Mutating a minibinder against an Asp23/Gls24 family protein

A tyrosine at the end of a helix offers a binder both an aromatic ring to lean on and a hydroxyl to pair with. Its surroundings mix aliphatic and charged side chains, and it belongs to our target, an Asp23/Gls24 family envelope stress response protein from Mycolicibacterium. All structures and binding effects here are model predictions, not experimental findings.

Target sequence: MADDSIQDGLADPGGRGELVVLDRVAQRLAVHAARLTGGVHPHSAGLDRLTGRELPRATVSIAGDRARVQVTIAVGWPQPAIGVAAAVQRNVAEALRTYAALTVDRVDVAIDAVVDPMPSDRTVR

Starting binder, 67 residues: SEEEEREKEELKRKFLEAYNILVEGLSPETVKKRRKRIAKRFDELYEEGKMTEEEKEYLKDLLKKNQ

Co-folded model of the target and the binder:
Amino acid sequence: MADDSIQDGLADPGGRGELVVLDRVAQRLAVHAARLTGGVHPHSAGLDRLTGRELPRATVSIAGDRARVQVTIAVGWPQPAIGVAAAVQRNVAEALRTYAALTVDRVDVAIDAVVDPMPSDRTVR
Amino acid sequence: SEEEEREKEELKRKFLEAYNILVEGLSPETVKKRRKRIAKRFDELYEEGKMTEEEKEYLKDLLKKNQ
């Protein structure tokens, strides 16, 4: 019965199993926080949705109650990329501290794409 | 004020989306435990000075209504 409902990170619904669920939950919280950050643009090309290469993307490593996060984002041009990355760091850490009760040791942000969210508007004028 | 309403709507949106992530796929019994932990976390943040009493009460009310 140990594998009951263990499909997407529900490995242990009891006490300490919260940490395993929190790993998958923490990843989803991080992606969500990044997506809500001003200047972050959702980015999907071709089959990226099917291959898990959509942006923003995150991995969260949790040891005890401490977390390290790597986030990869696309930035909407002409947003200041450094400022957007700093805001992502702040928002992701805040979300994990608030909702996952984690101590966030670091959030590394990589910018993998810069996109023009309204290319037709810029050329029509 | 319009600023206060905008801040409340943003807070509500952030909370509800995070809550849905936190409880997705869990049994009703596990959801009850998670809700208690979330409410306790709001108390902790308030005691640490990281959440106002108004924010805490608002979020707890949202948690209660979103069974």

At the start, the binder's Phe15, Ala18, Leu22 and Phe42 surround that tyrosine, the target's Tyr99. Binder Ile21 lies against target Val25, Arg28, Leu29 and His32, and binder Glu24 forms a salt bridge with Arg28. Each variant is made from the best design so far, the incumbent, and compared with it. Mutations always refer to the binder.

1. What follows from changing glutamate 17 to aspartate, threonine 30 to methionine and phenylalanine 42 to tyrosine? The variant comes out far ahead in the prediction and becomes the incumbent, with all three mutations kept. The binder shifts on the target. On its first helix, Asp17 retains the hydrogen bond to target His32 and also reaches Leu36. On the second, Tyr42 keeps the ring contact with target Tyr99 and adds a hydrogen bond that phenylalanine cannot make, while Met30 has no lasting partner. The new bond is a plausible contributor, but no mutation is tested alone.

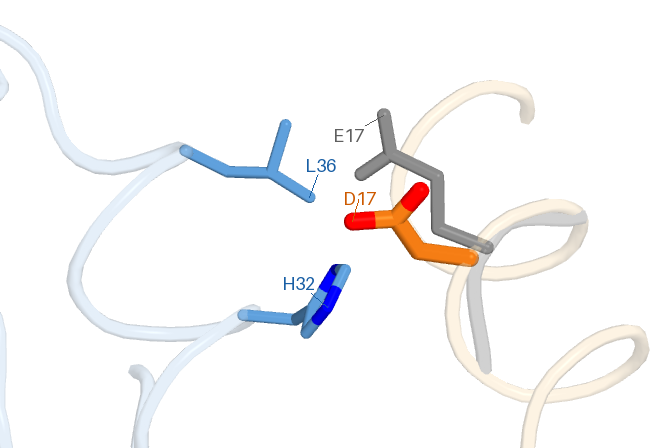
Glutamate 17 to aspartate near target His32 and Leu36, with the old binder overlaid on the new pose, the old side chain gray, the new one orange and target residues blue. Here and below, any dashes link polar atoms that lie close in one sampled model; the text goes by what most predictions agree on, which may be fewer bonds.

2. How does lysine 33 to arginine fare? It is predicted to be strongly deleterious, and the model cannot place the binder with confidence. Lys33, on the second helix, has no persistent target contact and the mutation preserves its charge, so the contacts do not explain this result.

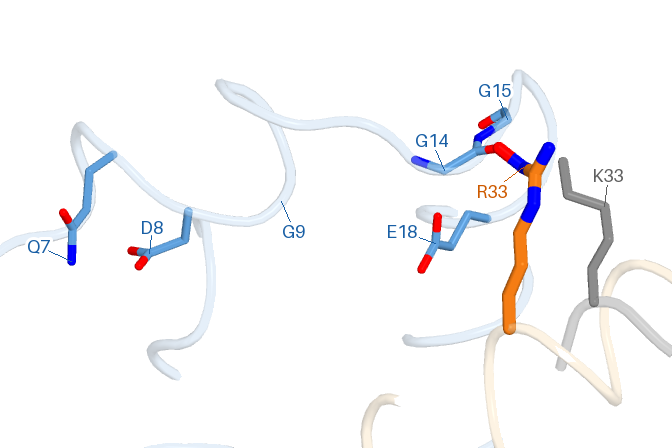
Lysine 33 to arginine, shown with target Gln7, Asp8 and Glu18.

3. What does isoleucine 38 to tyrosine do? It is predicted to weaken binding greatly, leaving no reliable pose. Ile38, on the second helix, only grazes target Leu19 and Tyr99. A large ring with a polar tip may fit poorly where a compact hydrocarbon sits.

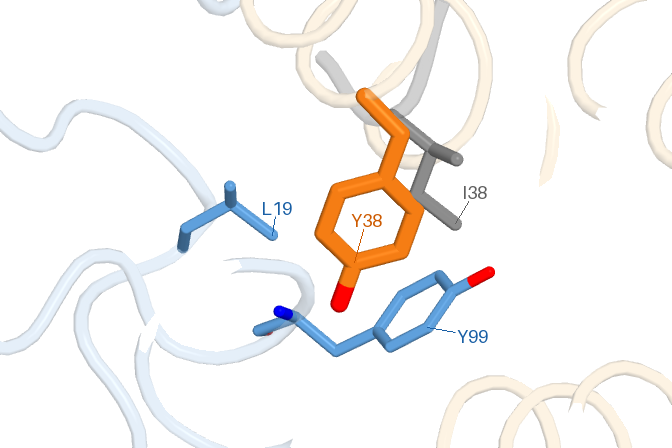
Isoleucine 38 to tyrosine, overlaid on the earlier pose with target Leu19 and Tyr99.

4. And arginine 41 to lysine? The variant is far less likely to bind, by the model, and its placement is uncertain. From the second helix, Arg41 lies against target Leu19, Thr98 and Ala101 and hydrogen-bonds to the backbone of Arg97. Lysine keeps the charge, so the reach and flat, hydrogen-bonding guanidinium group of arginine are probably what count.

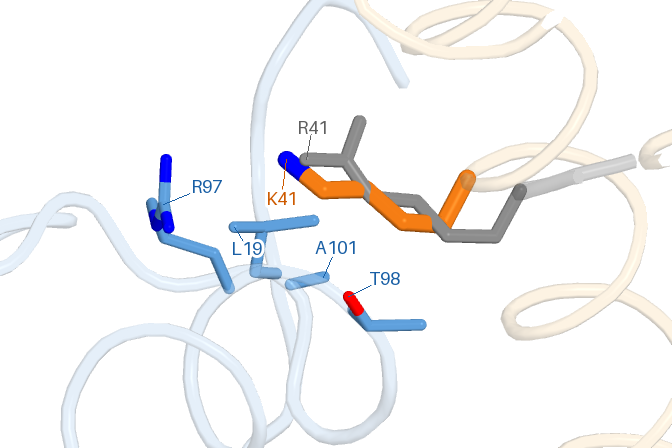
Arginine 41 to lysine among target Leu19, Arg97, Thr98 and Ala101.

5. What happens with aspartate 17 to serine, leucine 26 to serine and arginine 34 to isoleucine? The combination comes out far behind in the prediction, without a dependable pose. In the incumbent, Asp17 contacts target His32 and Leu36, Leu26 sits in a loop with no steady partner, and Arg34 brushes target Glu18 and Val20. This variant alone cannot show which mutation is responsible.

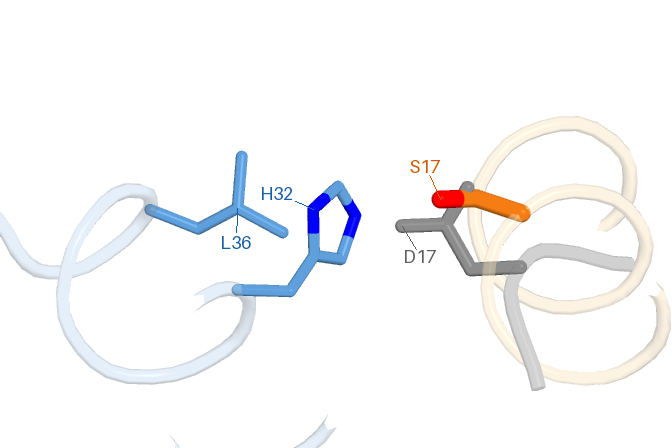
Aspartate 17 to serine beside target His32 and Leu36.

6. What is the effect of alanine 18 to valine? It is predicted to be very damaging, and no convincing complex forms in the model. Ala18 brings the first helix up against target Tyr99. Valine branches right beside the backbone, which suits helices poorly and may disturb that close approach.

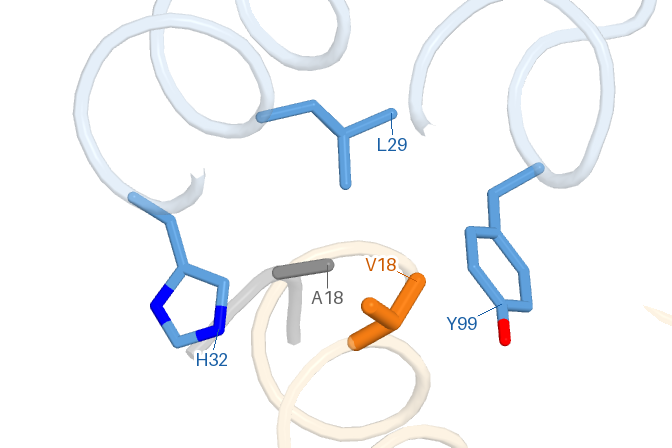
Alanine 18 to valine with target Leu29, His32 and Tyr99.

7. What about lysine 32 to alanine, lysine 36 to glutamine and lysine 50 to leucine? Together they are predicted to weaken binding sharply, and the pose becomes unreliable. Lys32 and Lys36, on the second helix, have no regular target partners, and Lys50, in a loop, just skims target Arg97. The contacts offer little explanation, though the loss of positive charge could affect the binder as a whole.

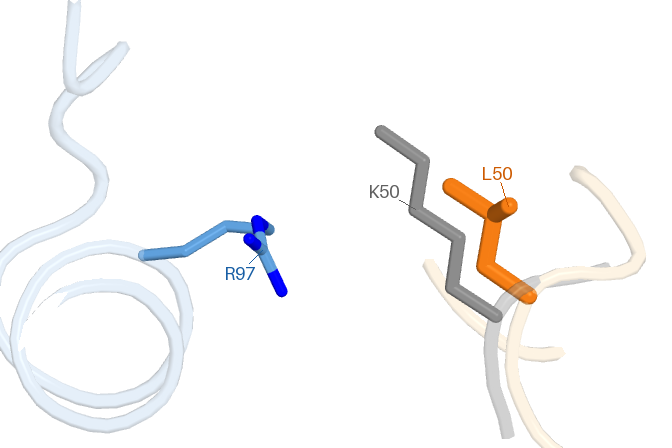
Lysine 50 to leucine, overlaid on the earlier pose with target Arg97.

8. Where does arginine 37 to methionine lead? It is predicted to be highly deleterious, with no trustworthy placement. Arg37, on the second helix, rests against target Glu18 and Leu19. Methionine is also long and flexible but carries no charge, so a positive group near the acidic Glu18 may matter.

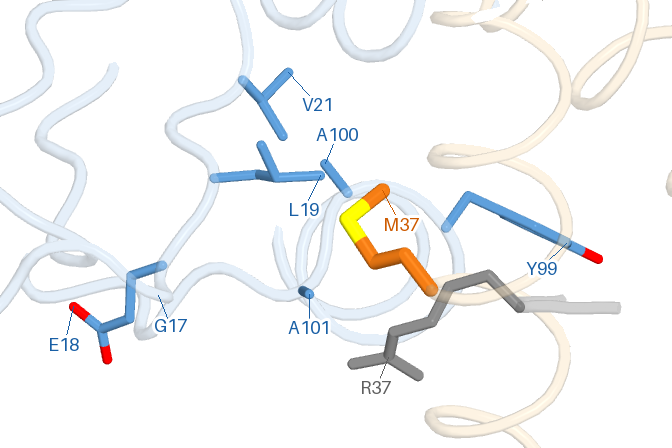
Arginine 37 to methionine near target Glu18, Leu19 and Val21.

9. How do lysine 33 to methionine, arginine 37 to glutamine and isoleucine 38 to glutamate fare together? The variant falls far behind in the prediction. It docks in a shifted position, where Met33 touches target Leu19, Gln37 hydrogen-bonds to that residue's backbone, and Glu38 lies against target Tyr99. Meanwhile, binder Tyr42 loses its hydrogen bond to Tyr99 and binder Asp17 leaves target Leu36. New contacts at the mutated positions apparently fail to pay for losses elsewhere.

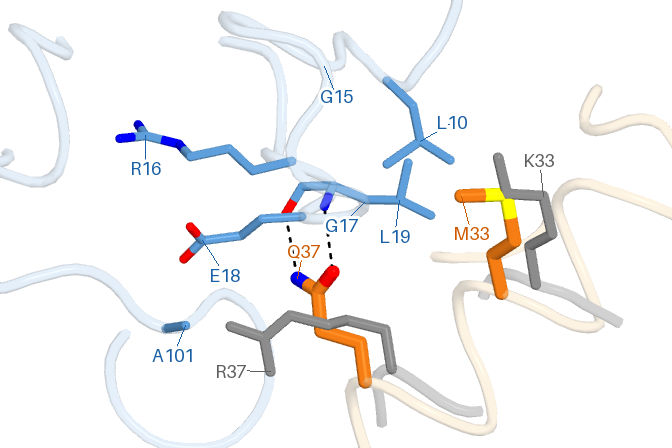
Arginine 37 to glutamine and lysine 33 to methionine near target Glu18 and Leu19.

10. What comes of lysine 33 to tyrosine? Binding is much less likely, by the model, which finds no settled pose. Every replacement of Lys33 so far, whether charged, aliphatic or aromatic, belongs to a much poorer variant. Since the lysine has no steady target partner, the reason remains unclear.

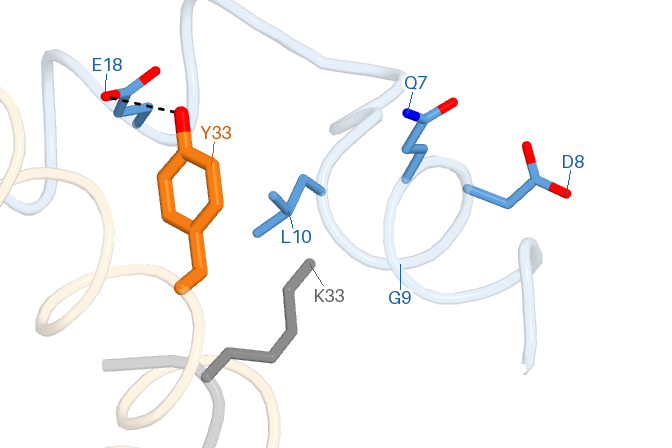
Lysine 33 to tyrosine with target Gln7, Asp8, Leu10 and Glu18.

11. What results from arginine 13 to tyrosine, lysine 14 to glutamate and lysine 32 to leucine? The set is predicted to be severely damaging, and the binder's position is left in doubt. On the first helix, Arg13 only brushes target Leu36, but Lys14 hydrogen-bonds to target Asn91. Lys32 has no stable contact. Glutamate at position 14 might be repelled by nearby target Glu94, although the other mutations could also contribute.

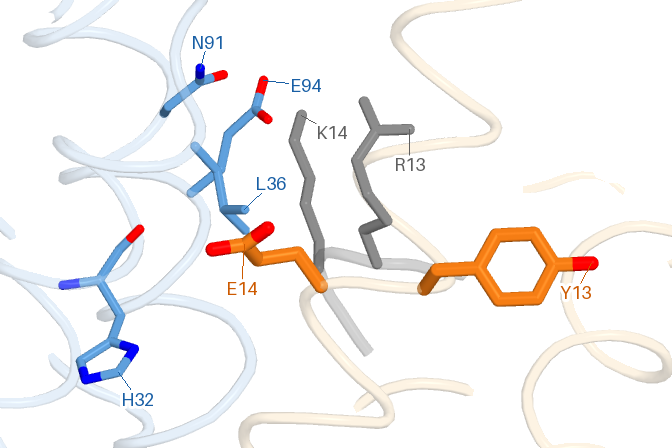
Lysine 14 to glutamate and arginine 13 to tyrosine, overlaid on the earlier pose with target His32, Leu36, Asn91 and Glu94.

12. What does aspartate 17 to serine do on its own? It is predicted to be beneficial, and this variant becomes the incumbent. Serine gives up the hydrogen bond to target His32 and only lightly touches His32 and Leu36. That bond is evidently dispensable, perhaps because it does not repay the cost of stripping water from a carboxylate. The setback in variant 5 now points toward the mutations at positions 26 and 34, or toward the combination.

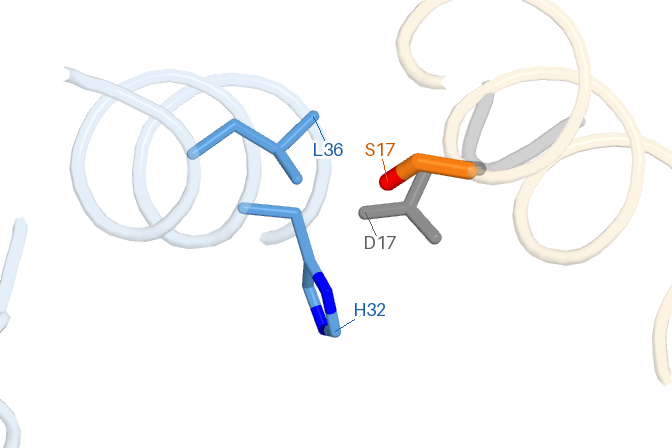
Aspartate 17 to serine next to target His32 and Leu36.

13. How does the model judge arginine 37 to histidine? The mutation is predicted to weaken binding markedly, and no secure pose emerges. In this incumbent Arg37 only grazes target Glu18, so direct packing explains little. Histidine is shorter and mostly neutral, however, and the result fits the methionine and glutamine variants in suggesting a role for the positive charge.

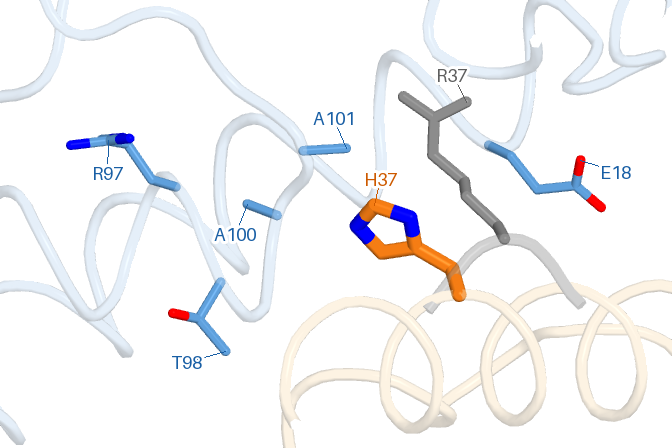
Arginine 37 to histidine with target Glu18, Arg97, Thr98 and Ala101.

14. What follows from phenylalanine 15 to asparagine, glutamate 24 to lysine and arginine 41 to histidine? The variant is predicted to be strongly deleterious and cannot be docked reliably. Phe15 now has just a slight contact with target Tyr99, but Glu24, in a loop, pairs with target Arg28, and Arg41 bonds to the backbone of target Arg97. Lysine would face Arg28 with a like charge, and histidine lacks arginine's reach. Either could hurt, and their effects are not separated.

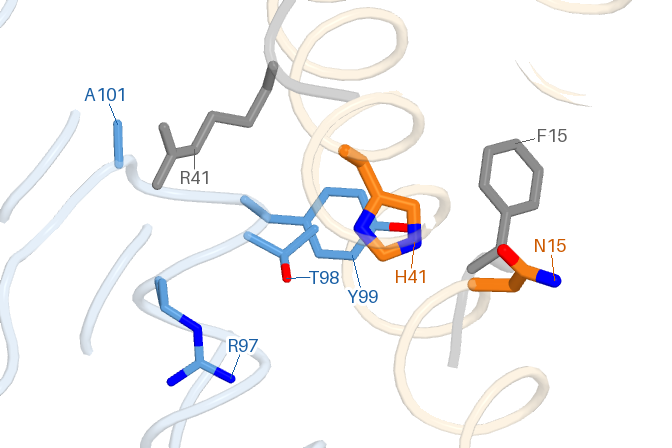
Arginine 41 to histidine and phenylalanine 15 to asparagine, overlaid on the earlier pose with target Arg97, Thr98, Tyr99 and Ala101.

15. And alanine 18 to serine? It comes out far behind in the prediction, with no firm placement. Serine is barely larger than alanine, so bulk is an unlikely cause. It brings a hydroxyl to a nonpolar contact with target Tyr99 and, like valine, favors a helix less than alanine does.

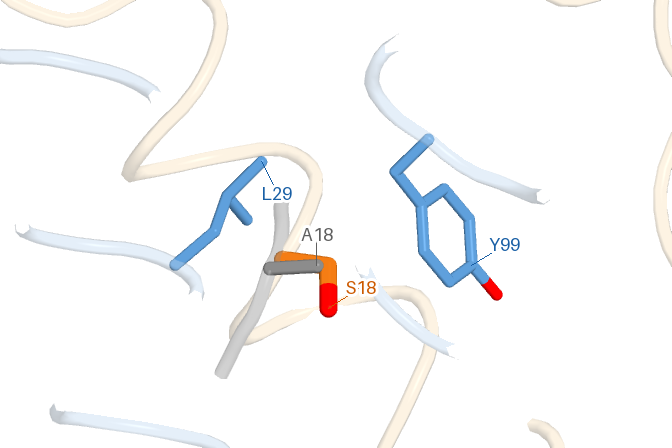
Alanine 18 to serine beside target Leu29 and Tyr99.

16. What happens with isoleucine 21 to tyrosine, arginine 37 to phenylalanine and lysine 40 to tyrosine? The variant is much less likely to bind, by the model, and its pose is unresolved. Ile21, on the first helix, nestles against target Arg28, Leu29 and His32, where a ring may be too large. Lys40 has no steady contact. Replacing Arg37 is already costly by itself, so the result cannot be pinned on position 21.

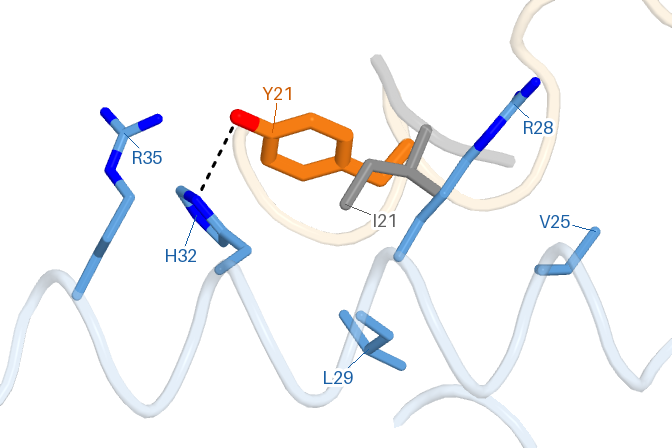
Isoleucine 21 to tyrosine among target Val25, Arg28, Leu29 and His32.

17. What is the effect of alanine 18 to leucine? It is predicted to be deleterious, though less severely than valine or serine. Leu18 keeps the contact with target Tyr99 and reaches Leu29, and binder Ile38 also settles against Tyr99. However, binder Lys14 loses the salt bridge it makes with target Glu94 in the incumbent. Being nonpolar and comfortable in a helix may let leucine dock, while its bulk may disturb neighboring interactions.

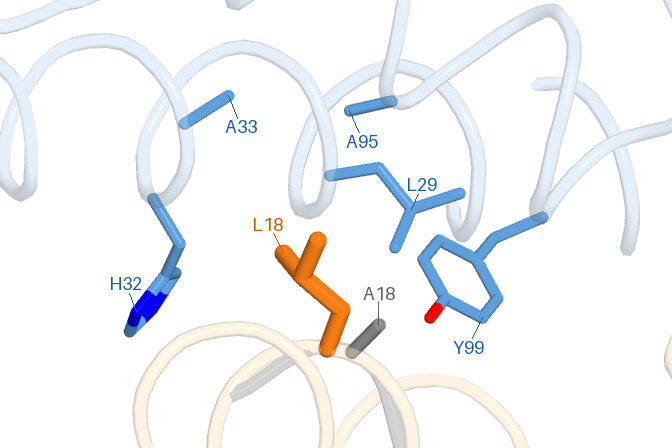
Alanine 18 to leucine with target Leu29, His32, Ala95 and Tyr99.

18. How do lysine 14 to arginine, alanine 18 to serine and leucine 59 to valine fare? They are predicted to be very damaging as a set, and the model gives no credible pose. Lys14 bonds to target Asn91 and Glu94, Ala18 meets target Tyr99, and Leu59, on the third helix, scarcely reaches that ring. Ser18 alone produces a similar loss, so little can be inferred about the other two mutations.

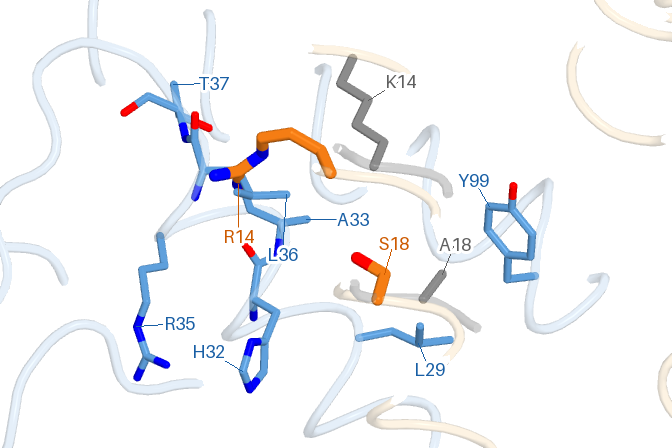
Lysine 14 to arginine and alanine 18 to serine, overlaid on the earlier pose with target Leu29, His32, Leu36 and Tyr99.

19. What comes of arginine 34 to tryptophan, lysine 40 to tyrosine and leucine 45 to serine? The variant comes out behind in the prediction, in a shifted pose. Arg34 only brushes target Val21, whereas Trp34 hydrogen-bonds to the backbone of target Tyr99. Position 40 still has no steady partner, and Ser45 loses leucine's contact with target Thr98. Binder Phe15, Ser17 and Leu22 gain packing against target Tyr99, His32 and Val25, respectively, but binder Lys14 loses its bonds to Asn91 and Glu94, and binder Arg41 its bond to Arg97. These losses seem to outweigh the gains.

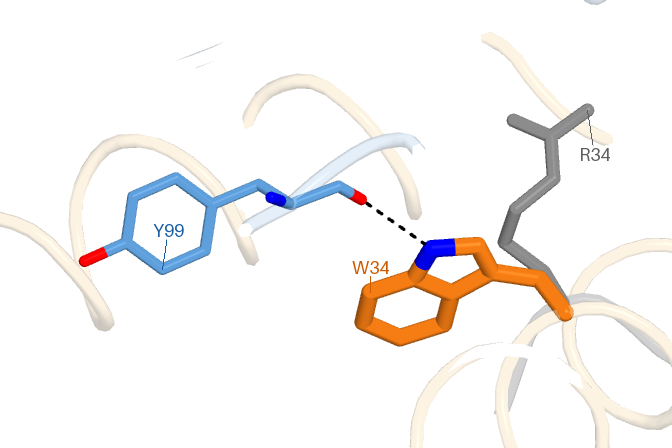
Arginine 34 to tryptophan near target Tyr99, with the old binder overlaid on the new pose.

The best design overall is variant 12, which differs from the start by glutamate 17 to serine, threonine 30 to methionine and phenylalanine 42 to tyrosine. It comes out far ahead of the start in the prediction, with a confidently modelled interface.

Final binder: SEEEEREKEELKRKFLSAYNILVEGLSPEMVKKRRKRIAKRYDELYEEGKMTEEEKEYLKDLLKKNQ

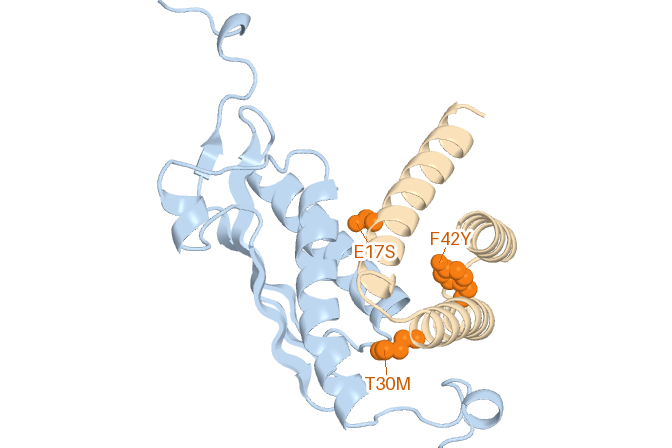
The final complex, with the target pale blue, the binder pale orange and side chains that differ from the start as orange spheres.

The predictions favor a binder that gathers around target Tyr99, with a small nonpolar alanine at position 18, leucine at 22 and a tyrosine at 42 that both packs and hydrogen-bonds. Aliphatic Ile21 covers target Arg28, Leu29 and His32, and Leu45 covers Thr98. Around these contacts, binder Lys14 pairs with target Asn91 and Glu94, acidic Glu24 with Arg28, and Arg41 with the backbone of Arg97. Of these positions, only 18 and 41 are tested singly, so the case for the rest relies on contacts and combined mutations. At position 17, a small neutral serine is preferred to aspartate.

The predictions disfavor polar, branched or bulky replacements at 18, lysine at 41, tyrosine at 38, and replacing Lys33 or Arg37, however slight their contacts look. They also disfavor extra contacts gained at the expense of the polar bonds made by binder Lys14, Arg41 and Tyr42.